Target, the Bet v I/Major latex protein domain-containing protein from Sporadotrichida (possibly one domain of it): MVELHRQGSTVPVSCHQVESSVLPIALEKAWGLFKSLQLEKVVPGKVSATSFTSGGPGQLDSVIEITYTDGAKWVLRINELSELNHSVGYQVLTTEPSHSVTSILGQILLKSVSDEGHTFVEWITDFSNDADATVVTDQKYKKLEFFAELKKNLSSQ

Starting binder, a 70-residue minibinder: SKFDPEEYLAYLVPRVMAHLESYERKARAAGGRPSRAELRAEADRLIDKAFTVAPPDMLREVKRIVAALL

Structure prediction before any mutation:
Amino acid sequence: MVELHRQGSTVPVSCHQVESSVLPIALEKAWGLFKSLQLEKVVPGKVSATSFTSGGPGQLDSVIEITYTDGAKWVLRINELSELNHSVGYQVLTTEPSHSVTSILGQILLKSVSDEGHTFVEWITDFSNDADATVVTDQKYKKLEFFAELKKNLSSQ
Amino acid sequence: SKFDPEEYLAYLVPRVMAHLESYERKARAAGGRPSRAELRAEADRLIDKAFTVAPPDMLREVKRIVAALL
Repeated sequence: MVELHRQGSTVPVSCHQVESSVLPIALEKAWGLFKSLQLEKVVPGKVSATSFTSGGPGQLDSVIEITYTDGAKWVLRINELSELNHSVGYQVLTTEPSHSVTSILGQILLKSVSDEGHTFVEWITDFSNDADATVVTDQKYKKLEFFAELKKNLSSQ
Repeated sequence: SKFDPEEYLAYLVPRVMAHLESYERKARAAGGRPSRAELRAEADRLIDKAFTVAPPDMLREVKRIVAALL
């Protein structure tokens, strides 16, 4: 039997990754956690440090370096920031370990769940069609583990 | 999204090994060198602490694979 081919094809839907969660906190509190992308304050078990190499928190076109606890580093430019819509978007500039993917764009959107005072968080990642399974899988599990740790941290407050 | 066993192994094992490499570098900078047993214990600690979204059977399999790579 021929071994099943790994999915290497990306169609528009498969190049568009969404991970989401509902947080047991109010919208403005959740927005304060996400808007600057200073993720070490949110999930210190996964992110060990962040540093602005240009601009600063809450500023469009800022550049932030995220250092993960395993030593990986991701440098992002903030390319969208809306206080009205509770949305922050970014472009991945560089990574260590490096990747060869032409474009990785991210967006975090928050919406109120009004009947419970909770917050729906949607974390979207869009890859160019040269992305491989390694990068796509890395981004998936980073978000899944991020949400798991965040919810654990919120429940211990 | 749901954890897929094959996908999660492809994600998790390299992260554990990279962590062990860093752990070993820090120990050498401090004048030591971790034994294989110490590396195994550190891997198990990381797996149990950091990857709580995975089922216990999957975590046991990751531990087995990592131990075989040491």

The binding site centers on a target helix that presents T137, D138, K140, Y141 and E145. In the starting design, binder residues F3, E7, Y8 and Y11 all pack on target Y141. E7 also pairs with K140, R15 forms a salt bridge with D138, and Y8 and Y11 hydrogen-bond to E145. At the edges, S1 bonds to target E19, the backbone of A50 bonds to K46, and V53 packs on E145. Every structure and every binding effect described here is computed, not measured. The starting design is the first working design, and each mutant is compared with the working design of its moment.

### Mutant 1: E7D+Y8F

This double swap in the binder's first helix is predicted to weaken binding, so the working design stays as it is. Before the change, E7 packs on target T137 and Y141 and bonds to K140 and Y141, while Y8 packs on Y141 and bonds to E145. The mutant's modelled pose is too uncertain to show what replaces these contacts. Phenylalanine lacks the hydroxyl of tyrosine and aspartate is shorter than glutamate, so either swap could plausibly contribute.

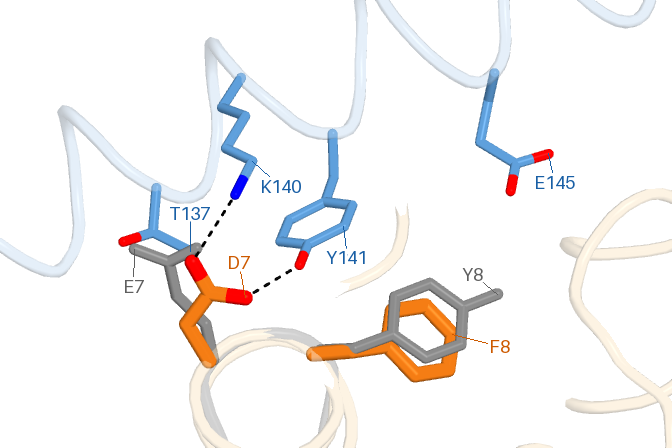
Close-up of E7D+Y8F with target residues T137, K140, Y141 and E145; the old side chains are gray, the new ones orange and the target's residues blue. Each close-up shows one of several predicted models, with close polar atoms joined by dashes; the text goes by what most predictions agree on, which may be fewer bonds.

### Mutant 2: E7D

Taken alone, this swap is also disfavored by the calculation, and E7 is kept. The pose is again too uncertain to read contacts from. Aspartate preserves the negative charge that faces K140, so the likelier problem is its shorter side chain, which may not reach K140 and Y141 as well.

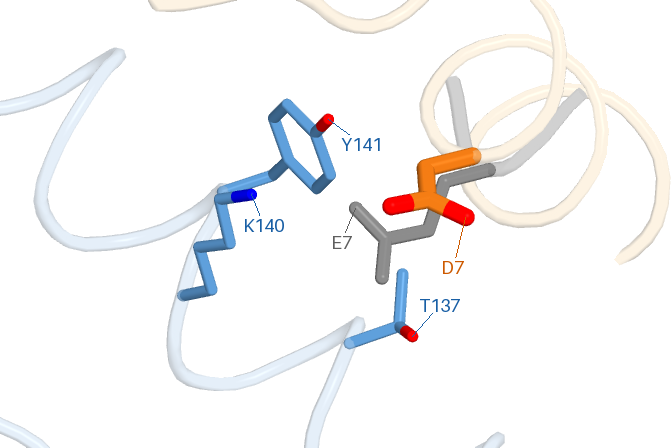
Close-up of E7D with target residues T137, K140 and Y141.

### Mutant 3: F3Y+P14R

With one swap in the N-terminal loop and one in the first helix, this mutant is a far better predicted binder and becomes the working design. Y3 still packs on target Y141, as F3 did. P14 has no steady contact, whereas R14 packs on T134 and forms a salt bridge with D138. R15 gains a salt bridge with E145 and H19 packs on D70, while S1 and K2 lose their hydrogen bonds. The new positive charge beside an acidic residue probably helps, though the two swaps are not separated here.

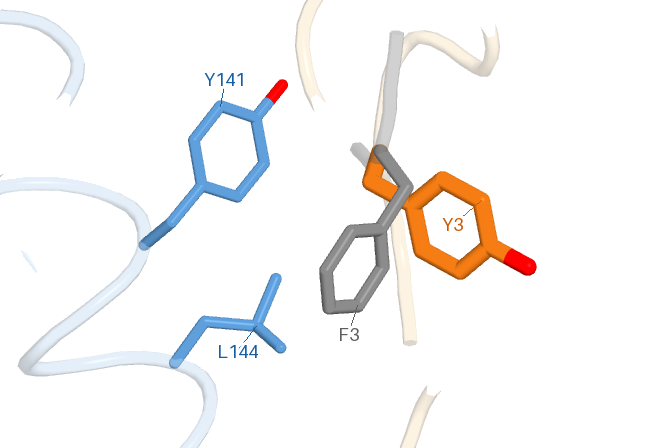
Close-up of F3Y with target residues Y141 and L144.

### Mutant 4: P34K

Predicted affinity increases with this loop swap, and K34 is carried forward. Neither P34 nor K34 touches the target steadily. Elsewhere, S1 and K2 regain hydrogen bonds to E19 and K140, while Y3 and H19 lose their packing on Y141 and D70. These mixed changes do not explain the gain.

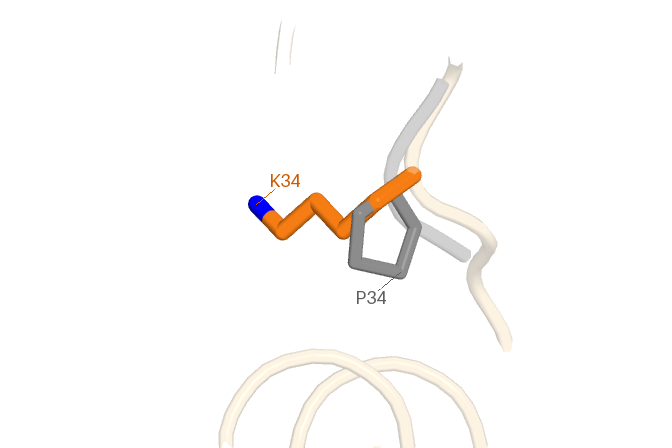
Close-up of P34K, where no target residue lies close enough to be drawn.

### Mutant 5: Y8F+E21A

The calculation disfavors this pair, and neither swap is kept. F8 still packs on target Y141 but loses the hydrogen bond to E145 and the packing there. E21 has no steady contact before or after the change. The binder also shifts in its pose, and Y11 loses its own bond to E145. A missing hydroxyl at position 8 is a reasonable suspect, but E21A has not been ruled out.

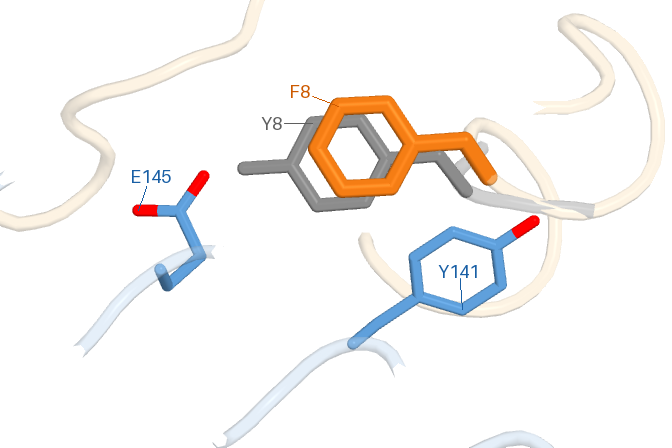
Close-up of Y8F with target residues Y141 and E145.

### Mutant 6: A18T+L46R

This mutant, changed in both binder helices, is predicted to strengthen binding and becomes the working design. A18 makes only marginal contact with target P97, while T18 packs against it. L46 packs on D70; R46 packs on both T69 and D70 and hydrogen-bonds to T69, including its backbone. R15 regains its salt bridge with D138, and Y3 packs on Y141 again. Arginine's charge and polarity seem well suited to a site beside D70, but the credit is shared with A18T.

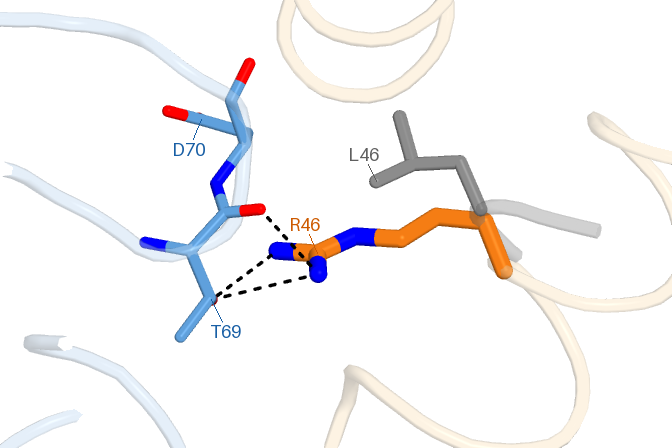
Close-up of L46R with target residues T69 and D70.

### Mutant 7: T18I+A29R

Predicted affinity is essentially unchanged, and the working design keeps T18 and A29. I18 packs on target P97 just as T18 does, and position 29 has no steady contact with either residue. R46 loses its bond to the T69 backbone. The kept packing suggests that P97 accepts either side chain at position 18.

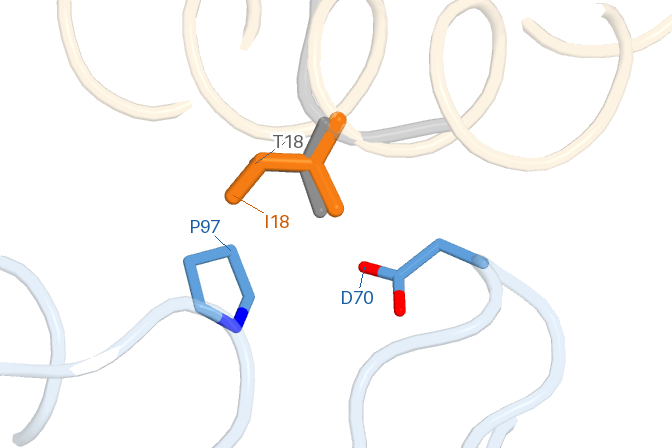
Close-up of T18I with target residues D70 and P97.

### Mutant 8: D4N

No real change in binding is expected from this loop swap, and D4 stays. The hydrogen bond to target Y141 comes from the binder's backbone at position 4, and it is present with either residue. K2 and Y11 gain polar contacts, while V53 loses its packing on L144 and E145. Because the side chain does not make the key bond, its charge probably matters little.

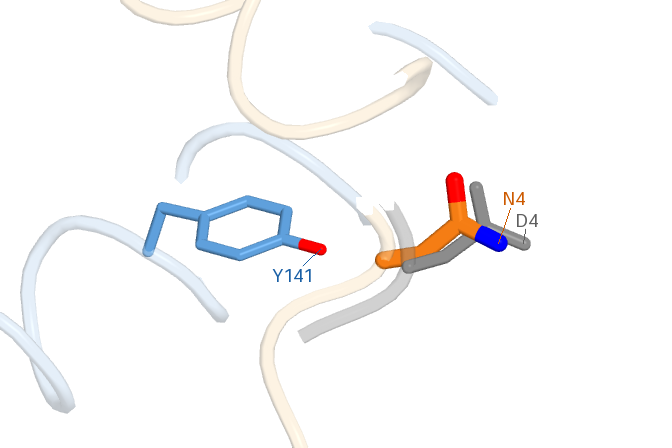
Close-up of D4N with target residue Y141.

### Mutant 9: T18R+A54N

This mutant is a poorer predicted binder, so T18 and A54 remain. R18 packs on target P97 and adds a salt bridge with D138, while position 54 loses only a marginal contact with E145. The pose shifts, however: R15 gives up its salt bridge with D138, and R46 loses its hydrogen bonds to T69. A third arginine near R14 and R15 may crowd positive charge around one acidic residue.

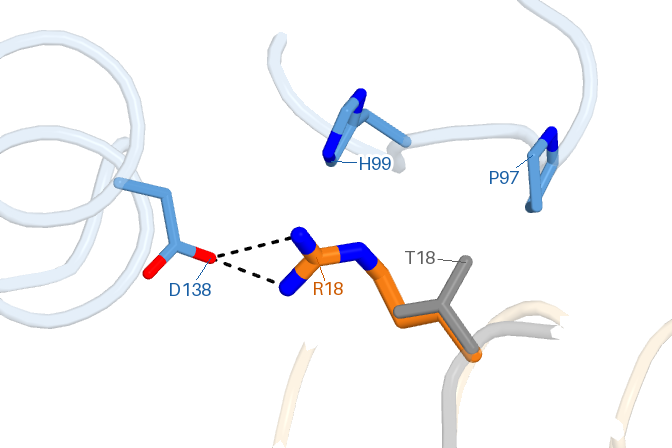
Close-up of T18R with target residues P97, H99 and D138, the old binder laid onto the new pose.

### Mutant 10: R46N+A50G

For this pair in the second helix, the prediction is a tie, and the working design is unchanged. N46 makes no steady contact, so the bonds and packing of R46 at target T69 and D70 disappear. G50 keeps the backbone hydrogen bond to K46, and T52 gains one to the same residue. The contacts of R46 may therefore contribute less than they appear to, unless A50G or the new T52 bond compensates.

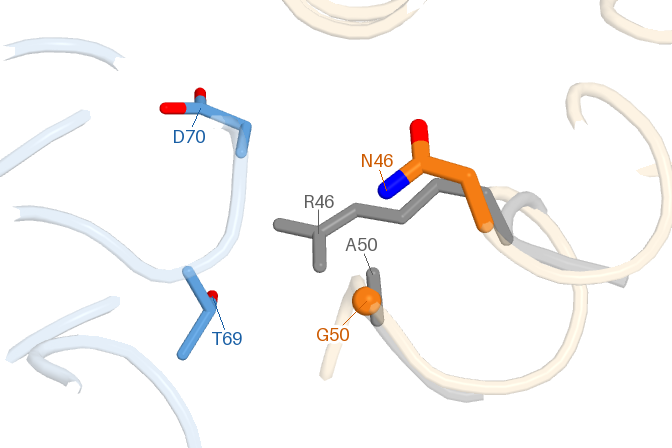
Close-up of R46N+A50G with target residues T69 and D70.

### Mutant 11: R15A

Removing this arginine leaves predicted affinity about where it was, and R15 stays in the working design. R15 forms salt bridges with target D70 and D138, whereas A15 makes only marginal contact with D70. R14 still pairs with D138, which may be why the second positive charge is dispensable.

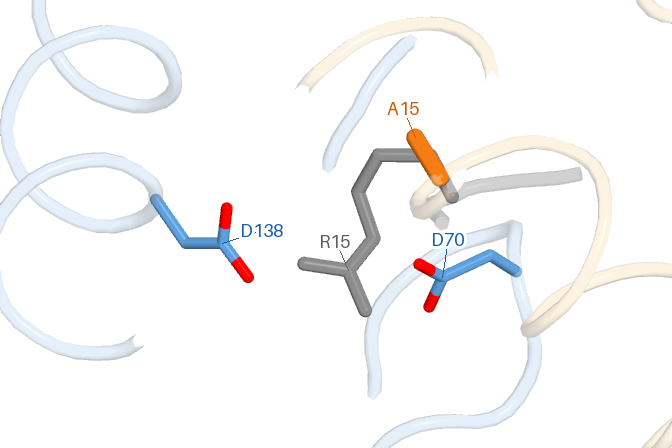
Close-up of R15A with target residues D70 and D138.

### Mutant 12: K2Y+Y3N

This neighboring pair in the N-terminal loop is predicted to weaken binding greatly, and it is not kept. Y2 packs on target L144, which K2 only grazes. Y3 packs on Y141 and L144, but N3 has no steady contact, and the backbone bond from D4 to Y141 is lost as well. Small, polar asparagine probably cannot replace an aromatic ring against Y141, though K2Y could also contribute.

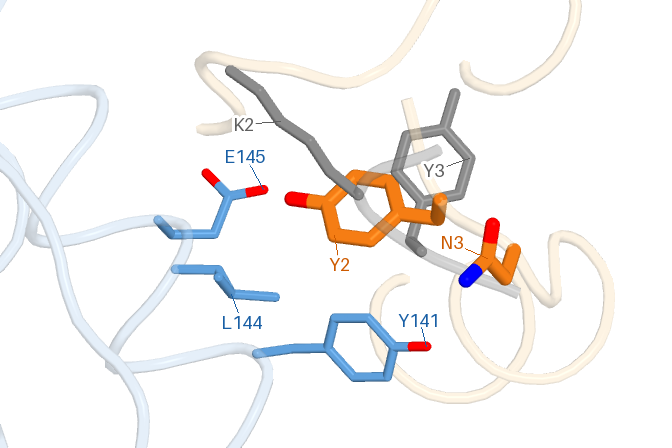
Close-up of K2Y+Y3N with target residues Y141, L144 and E145.

### Mutant 13: R25K+F51L

A large drop in predicted affinity follows this pair, so R25 and F51 are retained. K25 gains a salt bridge with target E96, where R25 makes only marginal contact. F51 packs on E145, and L51 has no steady contact. Losing the aromatic ring is the more plausible cause, but the swaps were not tested apart.

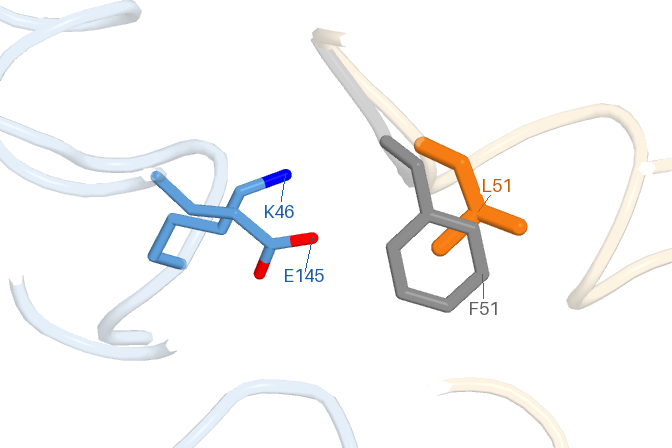
Close-up of F51L with target residues K46 and E145.

### Mutant 14: A50W

The calculation strongly disfavors this swap, and A50 stays. W50 keeps the backbone hydrogen bond to target K46 and even packs on D70. R15 loses its salt bridge with D138, and R46 its bonds to T69, yet similar losses cost little in R15A and R46N+A50G. The likelier problem is tryptophan's bulk.

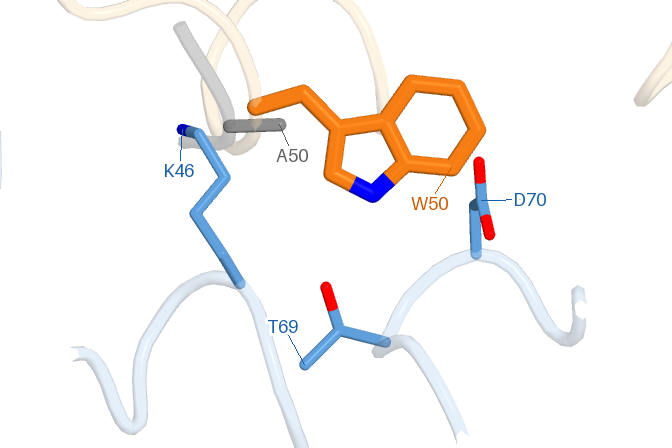
Close-up of A50W with target residues K46, T69 and D70.

### Mutant 15: T18L+R46M

Binding is expected to weaken with this pair, and the working design does not change. L18 packs on target P97 as T18 does. M46 still packs on D70 but loses T69 and both hydrogen bonds. Methionine's lack of charge may suit this polar spot poorly, although R46N+A50G also loses those bonds without a predicted cost.

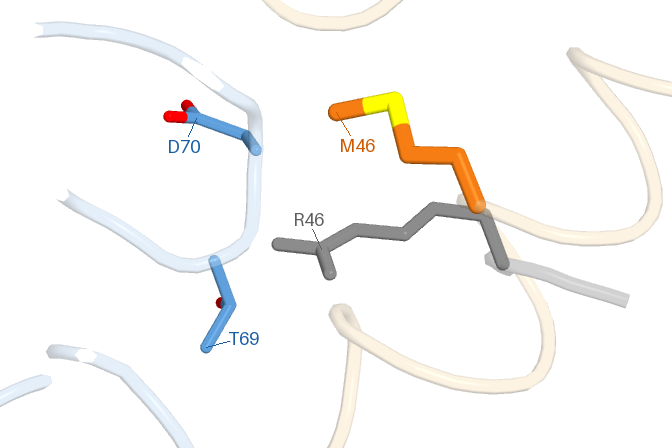
Close-up of R46M with target residues T69 and D70.

### Mutant 16: R14K

This single swap is expected to reduce affinity greatly, and R14 is kept. K14 still packs on target T134, but its salt bridge with D138 is gone, as is the one from R15. Both side chains are positively charged, so charge alone does not seem to be enough; arginine's larger, flatter charged group probably suits D138 better.

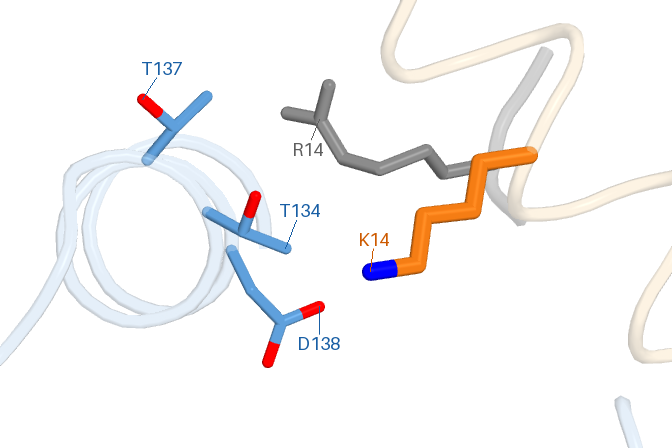
Close-up of R14K with target residues T134, T137 and D138.

### The final design

The best design overall carries F3Y, P14R, A18T, P34K and L46R, and its predicted affinity is far higher than that of the starting binder: SKYDPEEYLAYLVRRVMTHLESYERKARAAGGRKSRAELRAEADRRIDKAFTVAPPDMLREVKRIVAALL

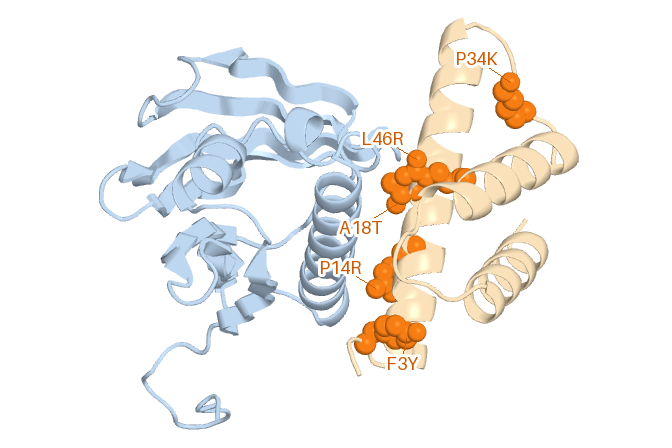
The whole final complex, with the target in pale blue, the binder in pale orange and the side chains that differ from the start as orange spheres.

### What this target wants from a binder

The predictions favor a binder that surrounds target Y141 and meets the acidic residues of its helix. Position 14 gives the clearest lesson: arginine pairs with D138, and lysine is a poor substitute. Position 7 favors glutamate over the shorter aspartate. An aromatic residue appears best at position 3, against Y141 and L144, and at position 51, against E145. Tyrosine seems preferable to phenylalanine at position 8. These last three lessons rest on paired swaps and remain tentative.

Position 50 needs a small residue, since its backbone reaches K46 and tryptophan is strongly disfavored. Position 18 tolerates threonine or isoleucine beside P97, while mutants with arginine or leucine there fare worse alongside other swaps. Arginine at position 46 makes good contacts with T69 and D70, but its value is unsettled. The side chains of D4 and R15 appear replaceable, and lysine at position 34 is favored for reasons the contacts do not show.

The main things to avoid are shortening E7, losing the aromatic residues around Y141 and E145, adding bulk at position 50, and assuming that every new salt bridge improves predicted binding.